Researcher: The target is an integrase DNA-binding domain-containing protein from Morganellaceae.

Target sequence: MAITDSWLRSTNGKPQEKMVTKSDRDGLSVRVTPKGKIIFQLRYRWNGKGDRIDIGTYPVTSLKDTRDSVTFYRGELEQHRNPKIVKRVRKEFALRAVTVETLIRE

Starting nanobody, numbered sequentially: QVQLQESGGGLVQPGGSLRLSCAASGSISYIISMGWYRQTPGNQRELVATITSRGITDYADSLKGRFTISRENAENTVYLQMNSLKPEDTAIYYCKYFYFDILGNTAPYWGQGTQVTVSS

In silico complex, binder last:
């Protein structure tokens, strides 16, 4: 069953007895913590093994934003790039850019 | 850090056209999508249109055919062409960028909004 905005709104912030996981298309899944925190994840396969990455937390990251991220990462998979590595590389680029900007200002 | 500047809003007669633009400045790692949302008093922001870095567009069903989103990759700028405007299109229009932050996570960033008023 697909994840909907209605379900996300009704679930957000509601206590659960245990962690709940709900799957959607294209490897998107949702974890709901016992306190009702909603976390989006992408599940995918790499070299025959399953793996996953966190995308964001509802409602700061909307369902629409999450699906755009899934589409981006699945495009990377088609180009034989691992989403986990892509995410790490983007973090490293961002950190290097901040470092250069700081040095220039000093 | 990142600043979004909307422009092109204003007052227009029914049937008229407006072109909104939104330019991003500051340090941006990689933009996944850009878009426009609108809001009327007492209501939640609603999708108008989005465009991904690869040019994939998404529109609110009711606005398809009247509104066109486009982007300028070199300048990190997104445009919304609004044609055949109706009084019900009156709203504050917000641009939104969705991009990788410095932690490697994806994060939304919103503009301050620009008023569009369609009235005779």
């Amino acid at each position: 069953m697909a994840i909907t905005d209605s379900w996300l709104r009704s679930t957000n912030g509601k206590p659960q007895e245990k962690m709940v996981t709900k799957s959607d298309r294209d490897g998107l899944s949702v974890r709901v913590t016992p306190k009702g925190k909603i976390i989006f994840q992408l599940r995918y396969r790499w070299n025959g093994k399953g793996d996953r990455i966190d995308i964001g937390t509802y409602p700061v990251t909307s369902l629409k934003d999450t699906r755009d991220s899934v589409t981006f990462y699945r495009g990377e998979l088609e180009q034989h790039r691992n989403p986990k590595i892509v995410k790490r590389v983007r973090k490293e680029f961002a950190l290097r850019a901040v470092t250069v900007e700081t040095l220039i200002r000093e | 850090q990142v600043q979004l500047q909307e422009s092109g809003g204003g007052l227009v007669q029914p049937g008229g056209s407006l072109r909104l633009s939104c330019a991003a400045s500051g340090s941006i790692s990689y933009i996944i999508s850009m878009g426009w949302y609108r809001q009327t008093p007492g209501n939640q922001r609603e999708l108008v249109a989005t465009i991904t870095s690869r040019g994939i567009t998404d529109y609110a069903d009711s606005l398809k055919g009247r509104f066109t989103i486009s982007r300028e990759n070199a300048e990190n700028t997104v445009y919304l062409q609004m044609n055949s405007l109706k009084p019900e299109d009156t709203a504050i229009y917000y641009c939104k960028y969705f991009y990788f932050d410095i932690l490697g996570n994806t994060a939304p960033y919103w503009g301050q909004g620009t008023q569009v008023t369609v009235s005779s």

Modeller: All structures and binding effects here are inferred by computation, not measured.

Researcher: The binder's Ser27, in CDR1, hydrogen-bonds to target Glu101. What's the verdict on Ser27Arg?

Modeller: Neutral, with predicted binding unchanged. Arginine forms a salt bridge with Glu101, lies against it and target Ala97 and Val98, and hydrogen-bonds to Ala97's backbone. Those extra contacts bring no clear benefit, so the starting design remains the current lead.

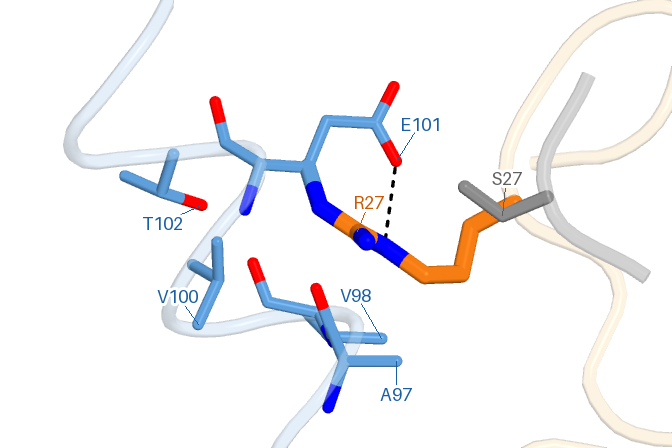
Ser27Arg near target Ala97, Val98 and Glu101, with the old side chain gray, the new one orange and target residues blue. In every panel, a dashed line is a polar contact in that particular model; the discussion ignores those that don't recur across predictions.

Researcher: Ile102 in the binder's CDR3 rests on target Val98. Is Ile102Tyr an upgrade?

Modeller: No, more of a sidegrade in the predictions. Tyrosine rests on the same valine, while the binder's Ser27 loses its hydrogen bond. The larger ring seems to find nothing more to grip.

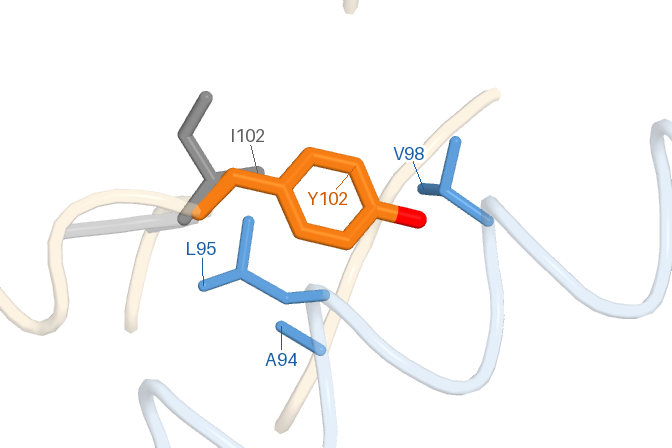
Ile102Tyr beside target Ala94, Leu95 and Val98.

Researcher: Thr52 in CDR2 only grazes target Asp68. What's the binding outcome of Thr52Val?

Modeller: A predicted improvement, making this the current lead. Valine nestles against target Asp68, Thr71 and Phe72, and the binder's Ile32 also reaches Phe72, though some contacts elsewhere drop away. Replacing a hydroxyl with a methyl keeps the shape and probably suits this partly nonpolar helix face.

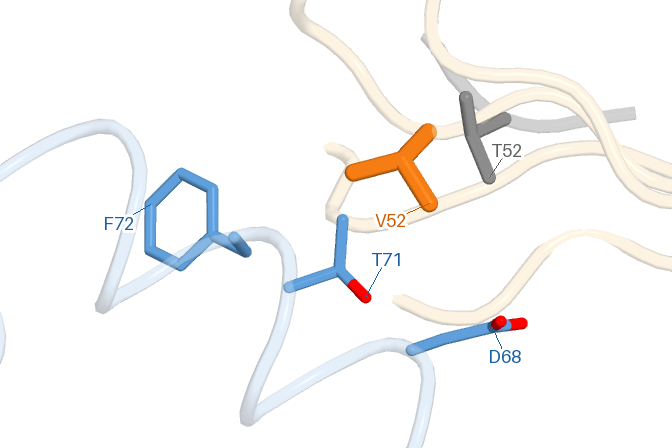
Thr52Val beside target Asp68, Thr71 and Phe72.

Researcher: In the binder, Ser27 bonds to target Glu101, Ile32 sits on target Asp68 and Phe72, and Asp101 skims target Ala94. Is Ser27Tyr/Ile32Asn/Asp101Phe likely to gain or lose affinity?

Modeller: Likely to lose a great deal. The model cannot place this design reliably, so there are no new contacts to read. Putting polar asparagine beside Phe72 could hurt, but the three swaps can't be separated.

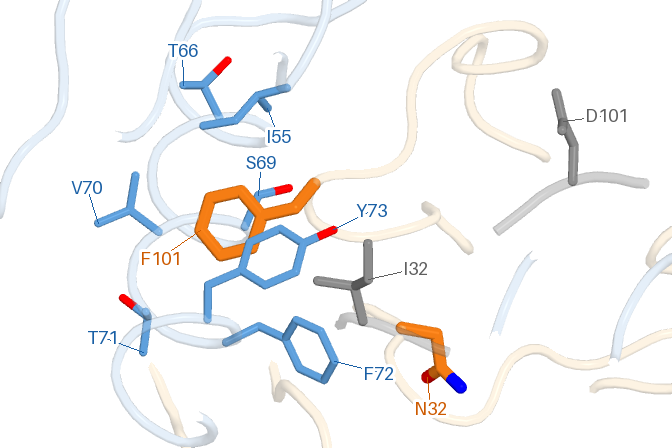
Asp101Phe and Ile32Asn overlaid on the earlier design's pose, with target residues including Ile55, Ser69 and Phe72.

Researcher: With Val52 in place, the binder's Ser27 still bonds to target Glu101. How does Ser27Arg compare with the current lead?

Modeller: It probably matches it. Arginine again lies along Glu101 and pairs with its charge. The cost of desolvating and ordering a long side chain may cancel that attraction, and serine stays.

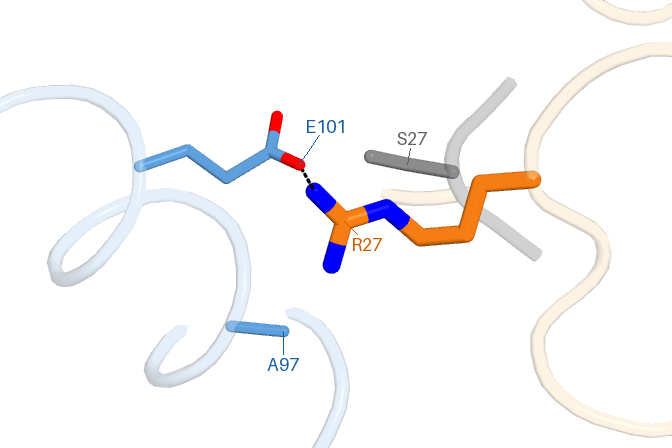
Ser27Arg beside target Ala97 and Glu101.

Researcher: What's the verdict on Ser27Lys, replacing that same serine bonded to target Glu101?

Modeller: Neutral, with no expected change in binding. Lysine hardly reaches Glu101, and the binder's Ser29 slips off target Ala94. Since serine, arginine and lysine fare alike, this contact seems to contribute little.

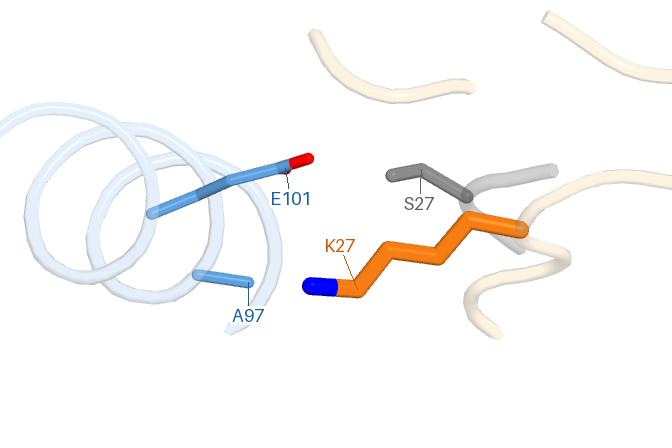
Ser27Lys near target Ala97 and Glu101.

Researcher: The binder's Tyr30 lies on target Phe72 and Arg90, Val52 on Asp68, Thr71 and Phe72, and Phe98 on Asp65. Is Tyr30Phe/Val52Pro/Phe98Gln an upgrade?

Modeller: No, a predicted sidegrade, so none of these swaps carries forward. Phe30 keeps only Arg90, proline makes no lasting contact, and the binder's Ser33 lets go of Asp68. Gln98, however, hydrogen-bonds to target Ser69 and the Asp65 backbone, and the binder's Arg54 reaches Phe72. Gains and losses may balance.

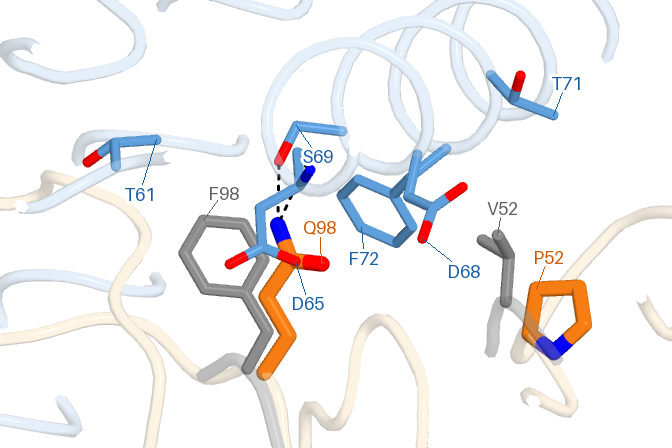
Phe98Gln and Val52Pro near target Asp65, Asp68, Ser69 and Phe72.

Researcher: In CDR1, Ser29 touches target Ala94, Tyr30 lies on Phe72 and Arg90, and Ser33 hydrogen-bonds to Asp68. What's the binding outcome of Ser29Arg/Tyr30Arg/Ser33Lys?

Modeller: A large predicted reduction, with no dependable docking arrangement. Three long, positive side chains may crowd the loop, and those near target Arg90 could be repelled. No single swap can take the blame.

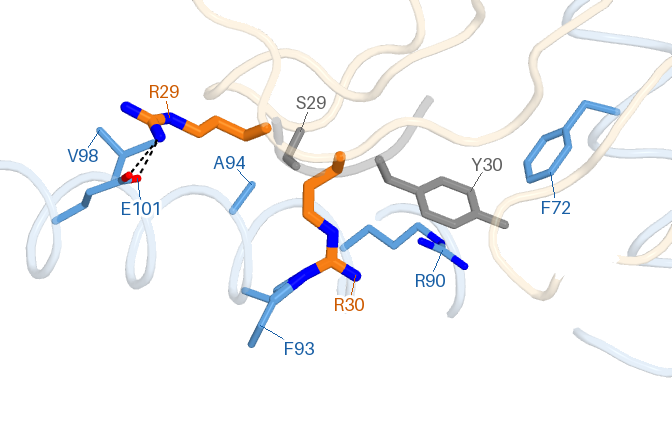
Ser29Arg and Tyr30Arg near target Phe72, Arg90 and Ala94.

Researcher: The binder's Ile102 rests on target Val98. Is Ile102Val likely to gain or lose affinity?

Modeller: Likely neither; affinity probably holds. Valine keeps that contact, although the binder's Ser29 leaves target Ala94. With larger and smaller side chains both tolerated, the fit here looks loose. The current lead stands.

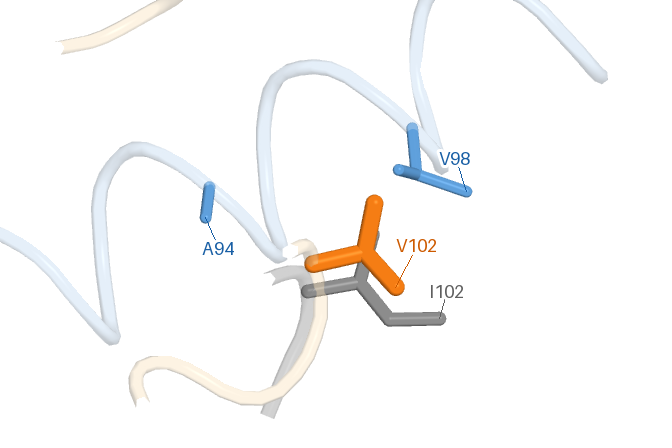
Ile102Val beside target Ala94 and Val98.

Researcher: Arg54 in CDR2 touches target Gly75 and Gln79, close to the like-charged Arg81. The binder's Ser27 and Ile102 contact target Glu101 and Val98, respectively. How does Ser27Arg/Arg54His/Ile102Thr compare with the current lead?

Modeller: It probably outperforms it, and all three swaps carry forward. His54 settles on target Phe72 and Gly75, Thr102 keeps Val98, and Arg27 just brushes Ala97. The binder's Ser29 also meets target Phe93. Relieving repulsion from Arg81 is a plausible reason, especially as Ser27Arg alone is neutral, but no design isolates the histidine.

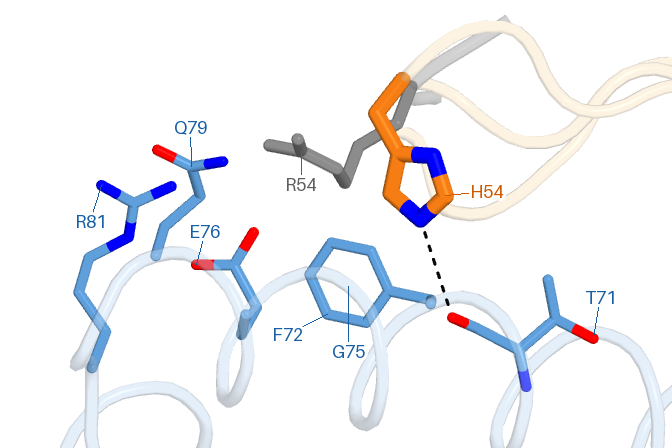
Arg54His near target Phe72, Gly75, Gln79 and Arg81.

Researcher: The binder's Val52 sits against target Asp68, Thr71 and Phe72. What's the verdict on Val52Thr in this setting?

Modeller: Unfavourable, with much weaker predicted binding, so valine stays. Threonine retains only Thr71, and the binder's Ser29 loses target Phe93. Valine beats threonine in both backgrounds, while proline is tolerated alongside other swaps. That suggests a hydroxyl is unwelcome here, beyond any loss of packing.

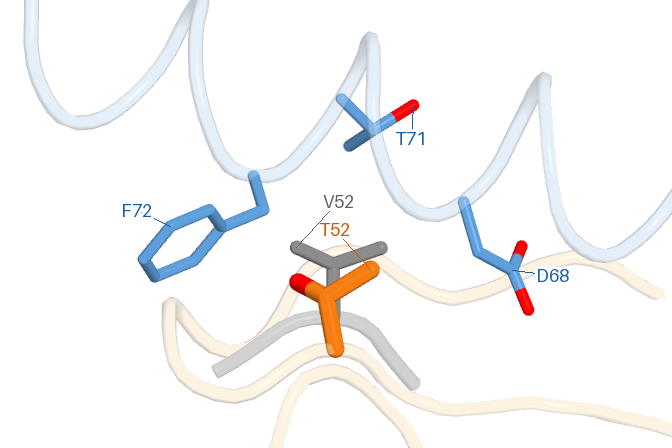
Val52Thr beside target Asp68, Thr71 and Phe72.

Researcher: Thr50 in CDR2 lies against target Lys64 and hydrogen-bonds to it. Is Thr50Ile an upgrade?

Modeller: No, a steep predicted downgrade, and the model finds no convincing complex. Isoleucine is bulkier and cannot accept a hydrogen bond from the lysine. Unlike position 52, this site appears to need its hydroxyl, its small size or both.

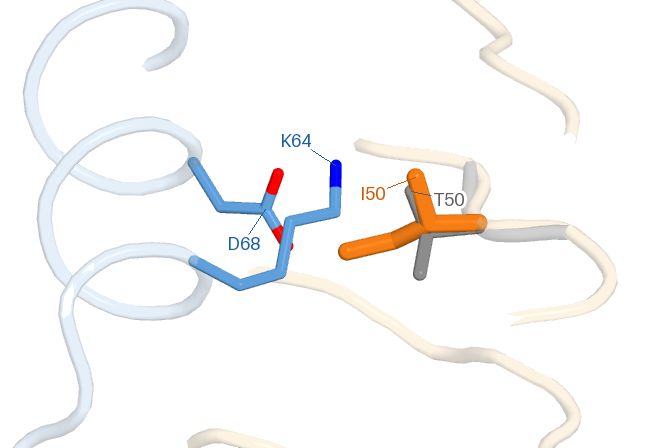
Thr50Ile overlaid on the earlier design's pose, near target Lys64 and Asp68.

Researcher: Phe98 in the binder's CDR3 leans on target Asp65. What's the binding outcome of Phe98Leu?

Modeller: A large predicted improvement, and this becomes the current lead. Leucine touches both Asp65 and Asp68 on the target. The binder's Phe100 gains contact with target Phe72, and its Thr102 with Ala94 and Leu95. A smaller, more flexible side chain probably lets the whole loop seat more closely.

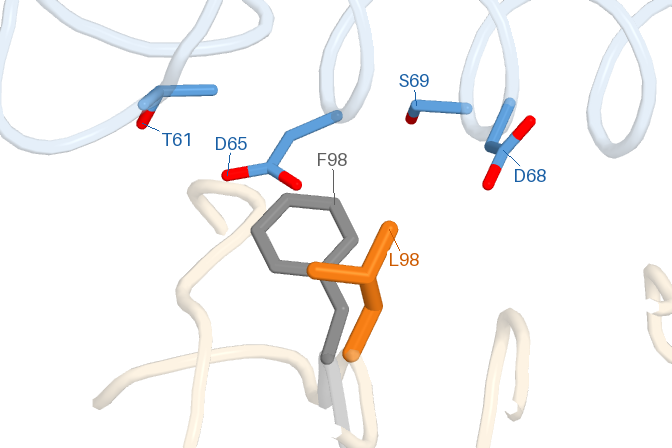
Phe98Leu near target Thr61, Asp65, Asp68 and Ser69.

Researcher: The binder's Tyr30 lies on target Phe72 and Arg90, Ser33 bonds to Asp68, and Ser53 grazes Phe72. Is Tyr30Arg/Ser33Lys/Ser53Tyr likely to gain or lose affinity?

Modeller: Likely to lose it, so the current lead stays. Tyr53 rests on Phe72, while Arg30 and Lys33 form salt bridges with target Glu76 and Asp68. But Arg30 also sits near target Arg81 and Arg90, and Lys33 near target Lys64, which loses its contacts with the binder's Leu47 and Thr50. Repulsion and those losses may outweigh the new pairings.

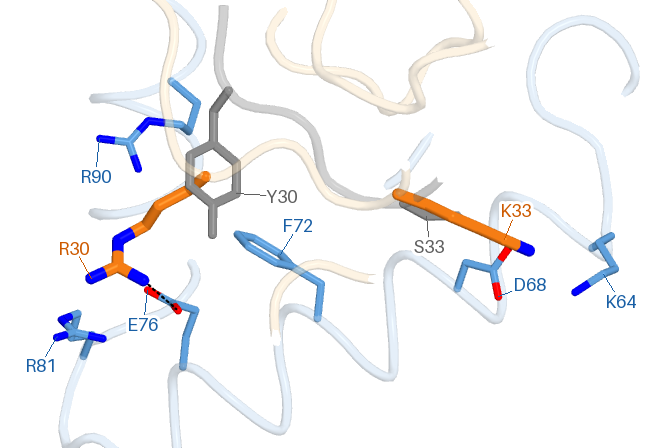
Tyr30Arg and Ser33Lys among target Lys64, Asp68, Glu76, Arg81 and Arg90.

Researcher: The binder's Thr50 and Asp58 hold target Lys64 by a hydrogen bond and a salt bridge, and its Lys96 pairs with target Asp65. How does Thr50Trp/Asp58Glu/Lys96His compare with the current lead?

Modeller: It probably underperforms by a wide margin, and no trustworthy placement emerges. Tryptophan adds bulk and removes the hydroxyl, glutamate shifts a charge outward, and histidine is mostly uncharged. Position 50 is a suspect, given the isoleucine result, but any of them could contribute.

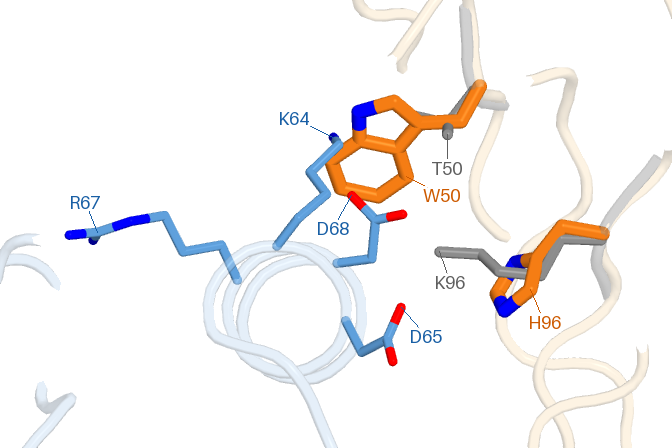
Thr50Trp and Lys96His overlaid on the earlier design's pose, near target Lys64, Asp65, Arg67 and Asp68.

Researcher: Phe100 in CDR3 nestles among target Phe72, Tyr73 and Arg90. What's the verdict on Phe100Asp?

Modeller: Unfavourable, with far weaker predicted binding. Aspartate hydrogen-bonds to Tyr73 and forms salt bridges with target Lys87 and Arg90. Yet the ring's packing is gone, the binder's Tyr30 leaves Phe72, and its Ser33 leaves Asp68. Charge pairing apparently cannot replace nonpolar contact in this aromatic cluster.

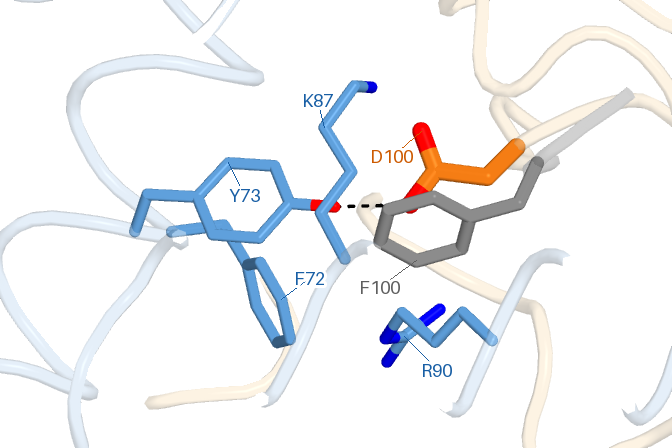
Phe100Asp among target Phe72, Tyr73, Lys87 and Arg90.

Researcher: Which design comes out best overall?

Modeller: The one carrying Ser27Arg/Thr52Val/Arg54His/Phe98Leu/Ile102Thr, which is predicted to bind far better than the start and has a confidently modelled interface.

Final sequence: QVQLQESGGGLVQPGGSLRLSCAASGRISYIISMGWYRQTPGNQRELVATIVSHGITDYADSLKGRFTISRENAENTVYLQMNSLKPEDTAIYYCKYLYFDTLGNTAPYWGQGTQVTVSS

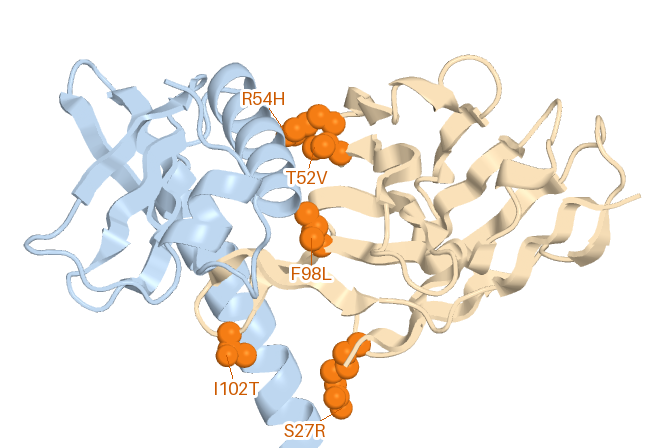
The whole final complex, with the target pale blue, the binder pale orange and side chains that differ from the start as orange spheres.

Researcher: What does this target want from a binder?

Modeller: The predictions favour close packing along the target helix that includes Asp65, Asp68 and Phe72. The binder's Tyr30, Ile32, Val52, His54 and Phe100 all surround Phe72. The clearest preferences are nonpolar valine at position 52, leucine over phenylalanine at 98, and phenylalanine over aspartate at 100.

They also favour keeping the binder's polar partners for that helix: Thr50 and Asp58 for target Lys64, Lys96 for Asp65, and Ser33 for Asp68. Of these, only Thr50 is tested alone. Positions 27 and 102 look permissive.

They disfavour bulky nonpolar residues at 50, threonine at 52 and, more tentatively, added positive charge near target Lys64, Arg81 and Arg90. A new salt bridge is no assurance of stronger predicted binding, particularly when it costs existing packing.